Researcher: The target is the HTH-type transcriptional regulator SarZ: MEDLYLENQLCFPLYAASKEITKYYTPLLKPLGLTYTQYLVMLVLWEKHQVTMKDLGKILCLDSGTLTPVIKKLAEKEYLTRARDTLDERIVRISLTDNGKFLAKKAETIPSEIFAHLPLEPDELVLLQKLTTKMVNNFRHTT

The starting antibody Fv, numbered sequentially along its heavy (HC) and light (LC) chains, is: VH: QVQLVQSGAEVKKPGASVKVSCKAFGYTDDFVFIHWVRQAPGQGLEWVGWIYFLQGITNYAQKFQGRVTMTRDTSISTAYMELSRLRSDDTAVYYCARNELGEEQTYIWGQGTMVTVSS VL: DIQMTQSPSSVSASVGDRVTIACRASESINSRLNWYQQRPGKAPQLLIYAASTLQSGVPSRFSGSGSGTDFTLTINSLQPEDFATYYCQQAYGRTYTFGGGTKLEIK

Predicted complex (target, then binder):
């Protein structure tokens, strides 16, 4: 049954590549005191400055069970604050702090270092980014 | 159908800096490289560097490392190349080129910008 | 940076002739080589990418071959508009180096 061979599946190379790419971040994030998921949260906040917990989950494709401990750790580090909305206490707002803003300067070389170290030609990396971005955006619109 | 229009000719003294712009018109996406290539009078083509337009990631030829800065503004579809500490052998036509990727590769060139460095 | 050596530096030829231009890379670039034509006072124009793939609109008298370190551009049955300067360019890795150029002149 060659149709069921692992090497013939689309899913496995996507899964494996994602795991290997994440490993490249670990040595770059260690001096900042961040895990990979914490870094993703900070990327959203560096762009948007404030988001709801619900929207953050949608953006990152993560549920609240995964996000809550990540946000707690980042708040303990004083990179963000979390607070309930004054008009609707079911809404939790996540806001970037000045310490969190300052952290962005220390992270600004990470994208170029990752781009330089991944084992594809630059044009292949850009095409991969274009296709995977399209896929993620389509998934977001199905909820 | 993309067209690249560069800023006008510049005359500079040694030690100054120059900033050349390259604006894209027509259908564009940001998943592209903008290359900068120069040609001194009577000489061959020399690659200066590229910028990945979406993220602003750059890579420069070793010869220009430390003197060139490439930036972009995605909101106006414009890339920039700044060359500092100019000297007479920097006199050249500076081209931008858009390397579009995907179903087929295409290269679209700007008209060139003459930069003259004279004492 | 990968060095590209292009030969000859100039060629004199007549309309109808066959011309071959060589390009050598200092290390393997697989098939990631482009060929450009440049007329005086004009921006370069892409002829061939990926060593052998003709750009849309390029006449079939142009062909490219090679892989690894050694590449050739062949122009069959030269036409008057083919008298220009030709450049190879490696498109491998993180930098994009040009060859020194070959000026094709009318005899």
């Amino acid at each position: 049954m060659e149709d069921l061979y692992l090497e013939n599946q689309l899913c496995f190379p996507l899964y494996a590549a994602s795991k290997e790419i994440t490993k490249y971040y670990t040595p770059l994030l260690k001096p900042l005191g961040l895990t990979y998921t914490q870094y993703l949260v900070m990327l959203v906040l560096w762009e948007k400055h404030q988001v709801t917990m619900k929207d953050l989950g949608k953006i990152l494709c993560l549920d609240s069970g995964t996000l809550t401990p990540v946000i707690k750790k980042l708040a303990e580090k004083e990179y963000l604050t979390r607070a309930r909305d004054t008009l609707d206490e079911r809404i939790v707002r996540i806001s970037l702090t000045d310490n969190g803003k300052f952290l962005a300067k220390k992270a600004e070389t990470i994208p170029s270092e990752i781009f330089a170290h991944l084992p594809l030609e630059p044009d292949e990396l850009v095409l991969l980014q274009k296709l995977t971005t399209k896929m993620v955006n389509n998934f977001r619109h199905t909820t | 159908q993309v067209q690249l229009v560069q800023s006008g000719a510049e005359v500079k003294k040694p030690g100054a800096s120059v900033k050349v712009s390259c604006k894209a018109f027509g259908y564009t996406d940001d998943f592209v490289f903008i290359h900068w290539v120069r040609q001194a009078p009577g000489q061959g083509l020399e690659w200066v560097g590229w910028i990945y337009f979406l993220q602003g990631i750059t890579n420069y030829a070793q010869k220009f490392q430390g003197r060139v800065t490439m930036t972009r503004d995605t909101s106006i579809s414009t890339a920039y190349m700044e060359l500092s500490r100019l000297r007479s052998d920097d006199t050249a036509v500076y081209y931008c080129a858009r390397n579009e990727l995907g179903e087929e590769q295409t290269y679209i060139w700007g008209q060139g910008t003459m930069v003259t460095v004279s004492s | 940076d990968i060095q590209m050596t292009q030969s000859p530096s100039s060629v004199s030829a007549s309309v109808g002739d066959r011309v071959t231009i060589a390009c050598r890379a200092s290390e393997s670039i697989n098939s990631r080589l482009n060929w450009y034509q440049q007329r005086p006072g004009k921006a370069p124009q892409l002829l061939i990418y990926a060593a052998s793939t003709l750009q849309s609109g390029v006449p079939s008298r142009f062909s490219g071959s090679g892989s690894g370190t050694d590449f050739t551009l062949t122009i069959n049955s030269l036409q008057p508009e083919d008298f220009a300067t030709y450049y190879c360019q490696q498109a491998y890795g993180r930098t994009y180096t040009f060859g020194g150029g070959t000026k094709l002149e009318i005899k």

Modeller: All structures and binding changes here are computed, not measured.

Researcher: Rate HC Y52→I/LC R32→N/LC Y92→R as a change to binding. Y52 touches target F115 and V126 and hydrogen-bonds to Q129; R32 salt-bridges target D123 and, like Y92, touches E121.

Modeller: Very harmful, most likely. No reliable pose emerges, perhaps because the hydrogen bond and salt bridge go together.

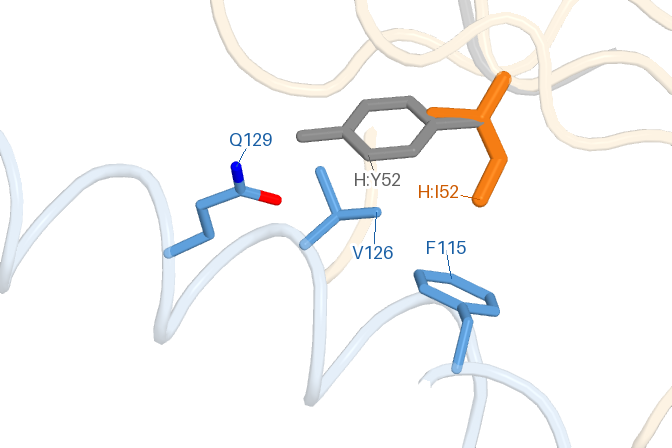
HC Y52→I, overlaid on the earlier pose by target F115, V126 and Q129, with the old side chain gray, the new orange and the target blue. In every panel, a dashed line is a polar contact in that particular model; a bond that most other predictions lack is treated as absent in the text.

Researcher: How does HC F33→E/LC R32→K change binding? F33 rests against target P122, D123 and V126, and R32 pairs with D123.

Modeller: It sharply erodes predicted binding, leaving the pose uncertain. Lysine keeps the positive charge, but glutamate plausibly suits neither the nonpolar patch nor acidic D123.

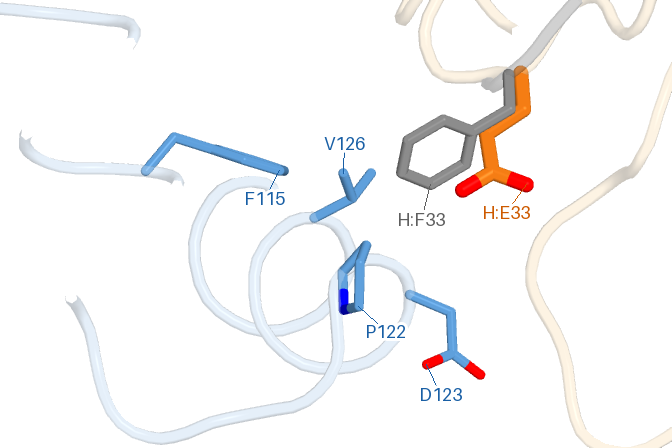
HC F33→E, overlaid on the earlier pose by target F115, P122, D123 and V126.

Researcher: Does LC R32→L/Y92→T/G93→E hold on as well as before? All three original residues contact target E121, G93 through a backbone hydrogen bond.

Modeller: No, it is predicted to hold far less well, with no dependable placement. Removing positive charge and adding negative probably disfavors this acidic stretch.

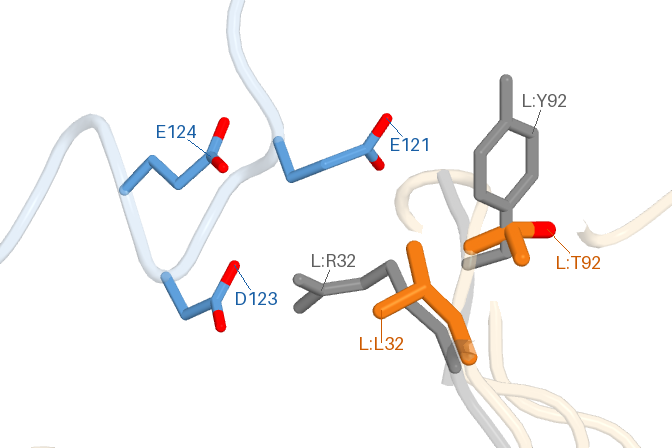
LC R32→L/Y92→T, overlaid on the earlier pose by target E121, D123 and E124.

Researcher: Rate HC Y52→A/LC R32→Q, which replaces the partners of target Q129 and D123.

Modeller: Very harmful, most likely, and the pose is unresolved. Alanine lacks the ring and glutamine the charge; either loss could matter.

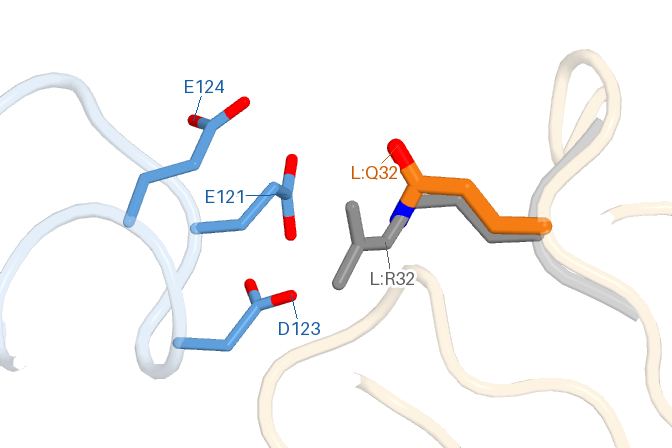
LC R32→Q, overlaid on the earlier pose by target E121, D123 and E124.

Researcher: Explain briefly how HC Y52→H/Q55→H changes binding. Y52 bonds to target Q129, which Q55 only grazes.

Modeller: It leaves predicted binding about as is, so the start remains the running best. H52 keeps only target F115, while H55 reaches P111 and F115, possibly compensating.

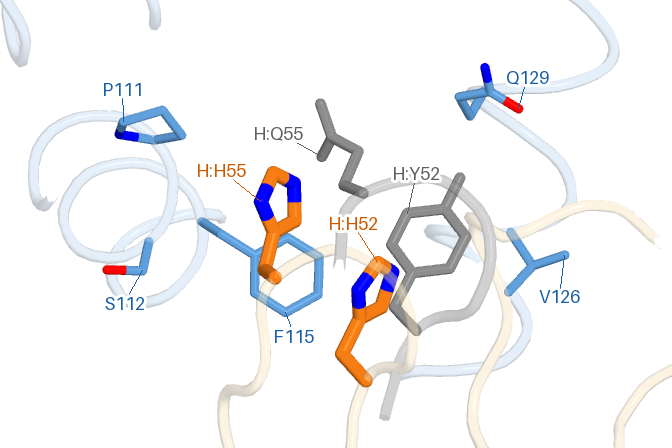
HC Y52→H/Q55→H with target P111, S112, F115, V126 and Q129.

Researcher: Does HC F53→Y/N99→L hold on as well? Neither original residue consistently touches the target.

Modeller: Yes, and even better in the prediction; this becomes the running best. Neither new residue makes steady contact either, but HC E100 gains target P122 and D123 while some other contacts lapse. The effect may be indirect, through loop shape.

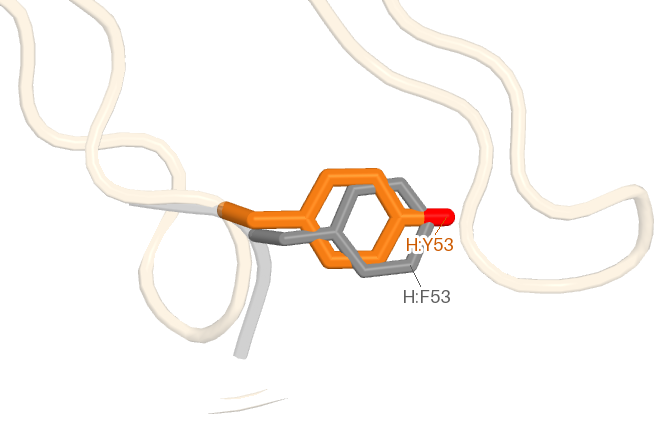
HC F53→Y, with no target residue near enough to draw.

Researcher: Rate adding HC V32→W/Q55→M/E103→I. V32 brushes target V126, Q55 brushes F115 and Q129, and E103 brushes K130.

Modeller: Beneficial, most likely, and all three carry forward. M55 settles against target P111 and F115, and I103 against L127, while W32 stays marginal. Broader hydrophobic coverage probably helps.

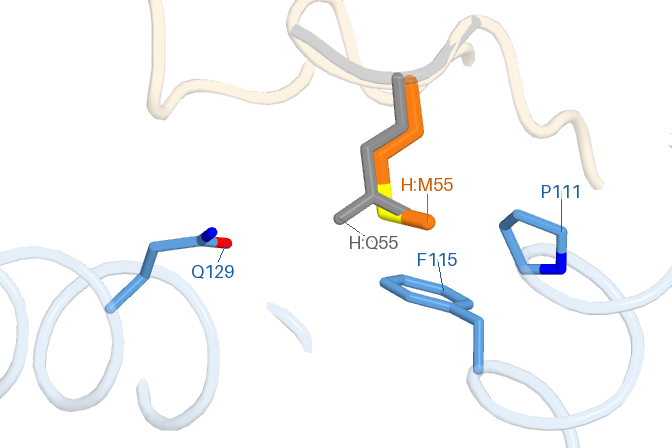
HC Q55→M with target P111, F115 and Q129.

Researcher: How does HC F31→Y/LC R94→S change binding? F31 lies against target Q129, K130 and T133; R94 hydrogen-bonds to the target backbone at F115, L118 and L120.

Modeller: It severely erodes predicted binding. Y31 keeps the same partners, whereas S94 loses its hold. Serine is probably too short to reach those backbone groups, though neither mutation is tested alone.

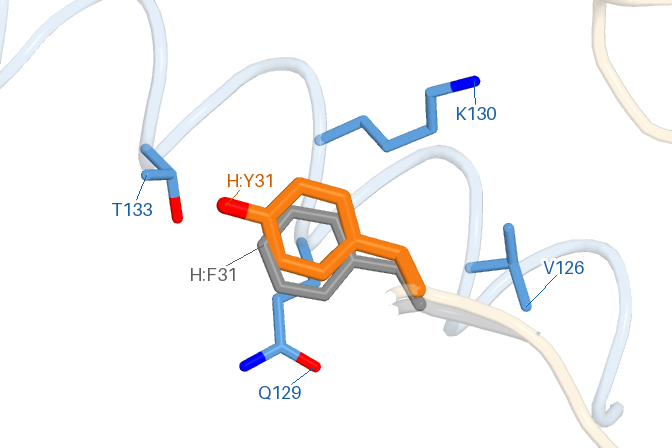
HC F31→Y with target V126, Q129, K130 and T133.

Researcher: Does LC G93→L/Y96→Q hold on as well? G93's backbone bonds to target E121, and Y96 skims P122.

Modeller: No, its modelled hold is far weaker. L93 hardly reaches E121, whose hydrogen bond passes to LC R94's backbone, and Q96 has no stable partner. The loop may need glycine's flexibility.

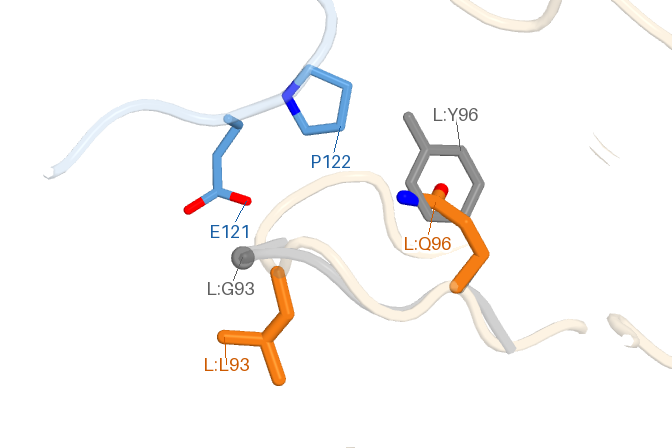
LC G93→L/Y96→Q with target E121 and P122.

Researcher: Rate HC D29→T/LC A91→R. D29 salt-bridges target K130, and A91 grazes E121.

Modeller: Harmful, most likely. R91 gains a salt bridge to target D123, but the K130 bridge disappears, HC F31 loses contacts, and HC E100 sits near like-charged D123. Those costs seem to outweigh the gain.

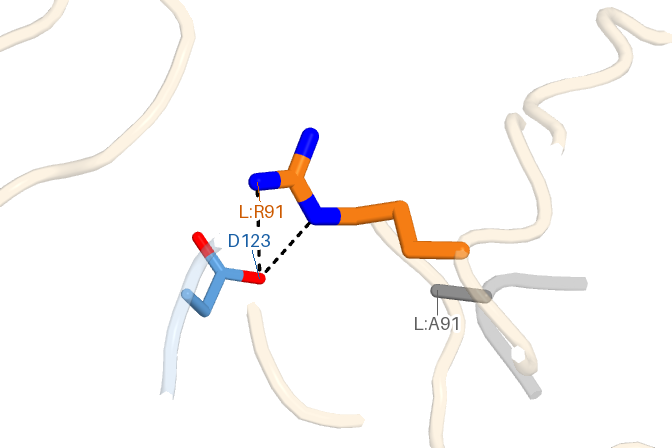
LC A91→R with target D123.

Researcher: How does HC F33→Y/Y52→N/E100→I change binding? F33 touches target F115, P122 and V126; Y52 meets F115 and Q129; E100 meets P122 and D123.

Modeller: It greatly erodes predicted binding, and no trustworthy pose remains. Losing the ring at HC 52 is one plausible cause.

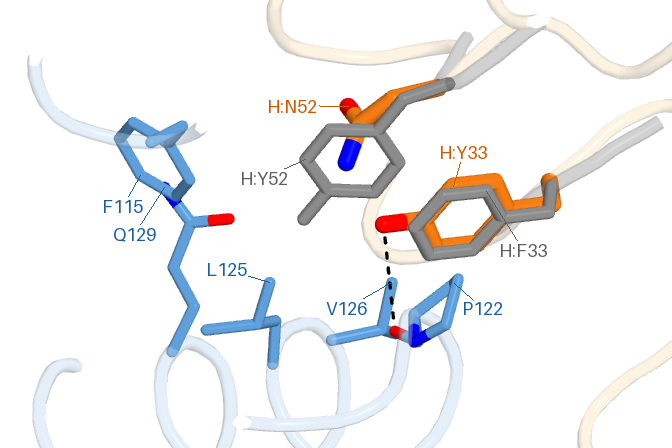
HC F33→Y/Y52→N with target F115, P122, L125, V126 and Q129.

Researcher: Does HC F31→E/L101→R hold on as well? F31 covers target Q129, K130 and T133, while L101 just reaches D123.

Modeller: No, it is expected to hold far less well. Neither new residue finds a steady partner, suggesting that charge cannot replace nonpolar contact along this helix.

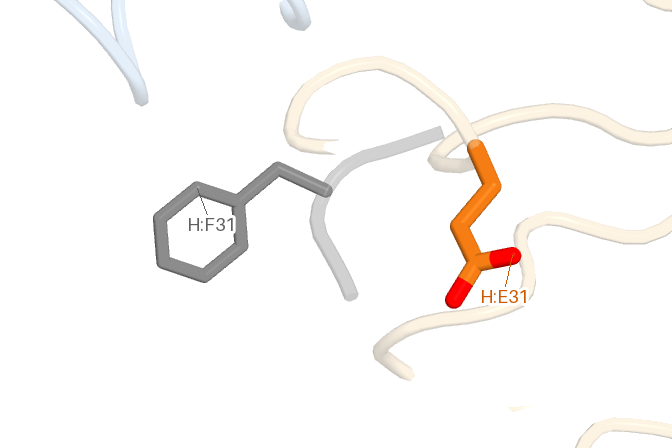
HC F31→E, with the old binder overlaid on the new pose and no target residue near enough to draw.

Researcher: Rate HC F31→Q/L54→N. F31 covers that same patch, and L54 brushes target Q129.

Modeller: Harmful, most likely. Q31 retains only Q129, and N54 makes no lasting contact. Even an uncharged polar side chain seems a poor substitute at HC 31.

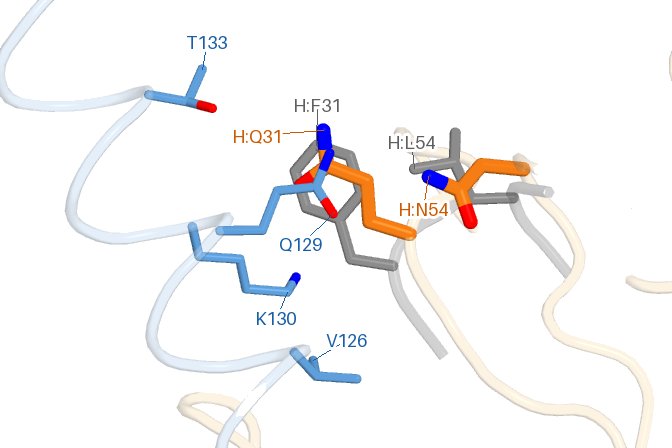
HC F31→Q/L54→N with target V126, Q129, K130 and T133.

Researcher: How does HC D29→G/Y52→R/I103→L change binding? D29 pairs with target K130, Y52 meets F115 and Q129, and I103 touches L127.

Modeller: It sharply erodes predicted binding. Without a reliable pose the cause is unclear, though losing the acid and the ring looks more disruptive than the leucine swap.

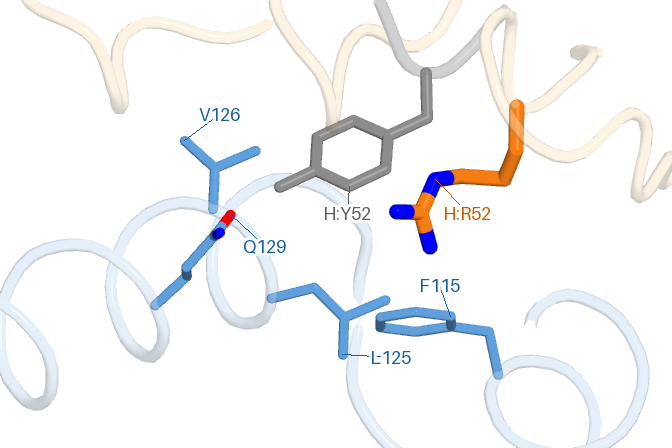
HC Y52→R with target F115, L125, V126 and Q129.

Researcher: Does HC I57→S/LC R32→K hold on as well? I57 contacts target S112 and F115; R32 touches E121 and bridges to D123.

Modeller: No, it holds less well in the prediction. K32 salt-bridges E121 and D123, while S57 keeps F115 but loses S112. Reduced packing may be responsible, though lysine could contribute.

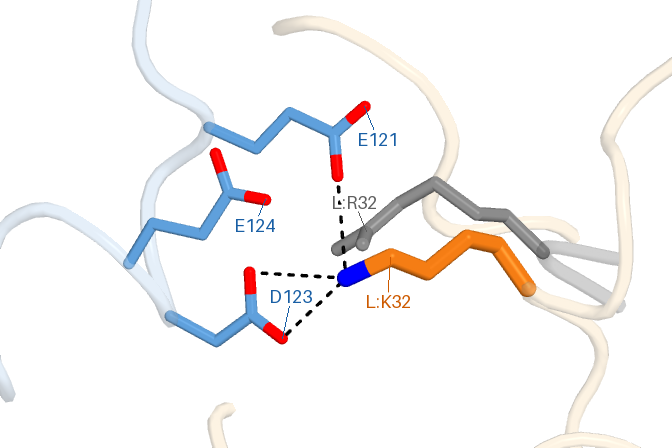
LC R32→K with target E121, D123 and E124.

Researcher: Rate HC F31→I/F33→M/E104→D. F31 touches target Q129, K130 and T133; F33 touches F115, P122 and V126; E104 salt-bridges K130.

Modeller: Neutral, most likely, so the running best stands. I31 contacts target V126, Q129 and K130, M33 keeps P122 and V126, and the shorter D104 loses the bridge. HC 31 and 33 apparently accept nonpolar side chains without rings.

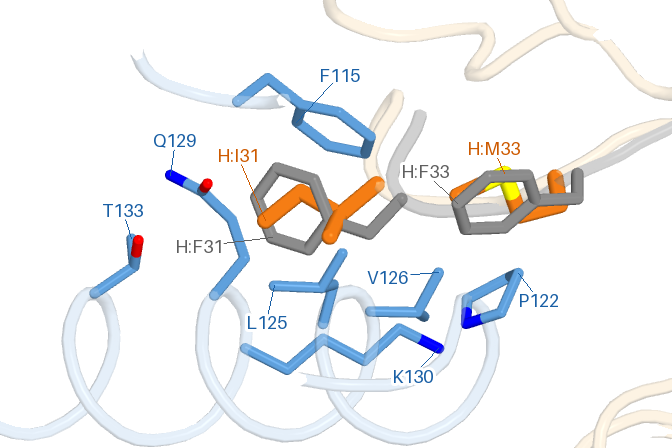
HC F31→I/F33→M with target F115, P122, V126, Q129, K130 and T133.

Researcher: How does HC F33→L/LC Y92→R change binding? F33 sits against target F115, P122 and V126, while Y92 now only skims E121.

Modeller: It boosts predicted binding and becomes the running best. L33 fits against target P122, D123 and V126, and R92 salt-bridges E121. HC E100 also loses contact with P122 and D123, possibly easing repulsion. Either mutation could drive the gain, and the first design's poor showing probably reflects its other mutations rather than LC Y92→R.

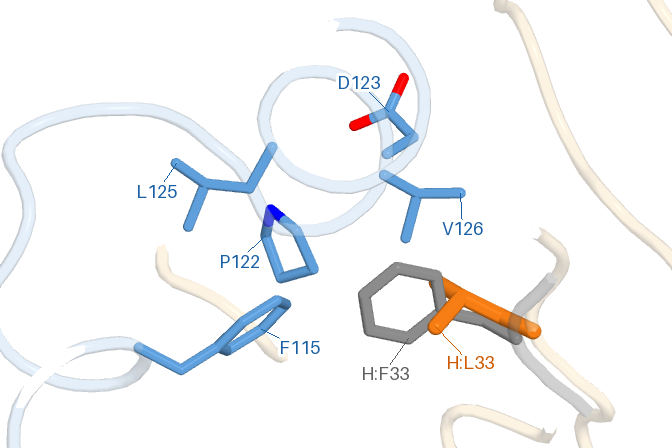
HC F33→L with target F115, P122, D123, L125 and V126.

Researcher: Which design is best overall?

Modeller: The one carrying HC V32→W/F33→L/F53→Y/Q55→M/N99→L/E103→I and LC Y92→R, predicted to bind far better than the start: VH: QVQLVQSGAEVKKPGASVKVSCKAFGYTDDFWLIHWVRQAPGQGLEWVGWIYYLMGITNYAQKFQGRVTMTRDTSISTAYMELSRLRSDDTAVYYCARLELGIEQTYIWGQGTMVTVSS VL: DIQMTQSPSSVSASVGDRVTIACRASESINSRLNWYQQRPGKAPQLLIYAASTLQSGVPSRFSGSGSGTDFTLTINSLQPEDFATYYCQQARGRTYTFGGGTKLEIK

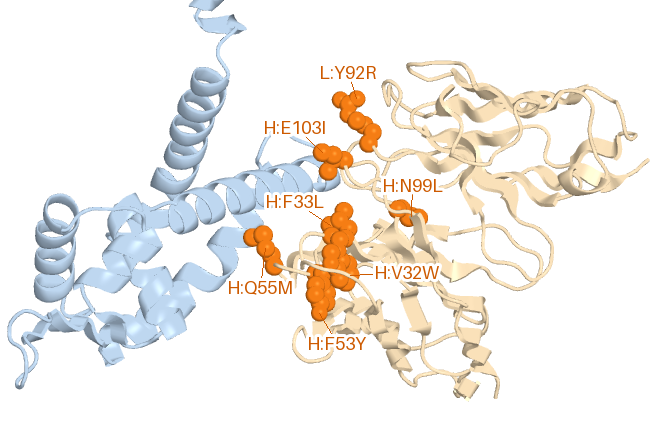
The final complex, with the target pale blue, the binder pale orange and side chains that differ from the start as orange spheres.

Researcher: What does this target want from a binder?

Modeller: The predictions favor a nonpolar center flanked by complementary charges. HC L33, W50, Y52, M55 and I57 cover the target surface around P111, F115, P122 and V126, with Y52 also hydrogen-bonding to Q129. Hydrophobic HC F31 and I103 extend that coverage along the helix.

LC R32 and R92 supply positive charge for target E121, D123 and E124, while acidic HC D29 and E104 pair with target K130. LC G93 offers its backbone to target E121, and the long LC R94 reaches the target backbone at F115, L118 and L120.

The predictions disfavor designs that put polar or acidic side chains such as glutamine or glutamate at HC 31, put an acid at HC 33, remove the ring at HC 52, neutralize HC D29 or LC R32, shorten LC R94 or enlarge LC G93. Since every design changes several residues, each single-position preference remains an inference.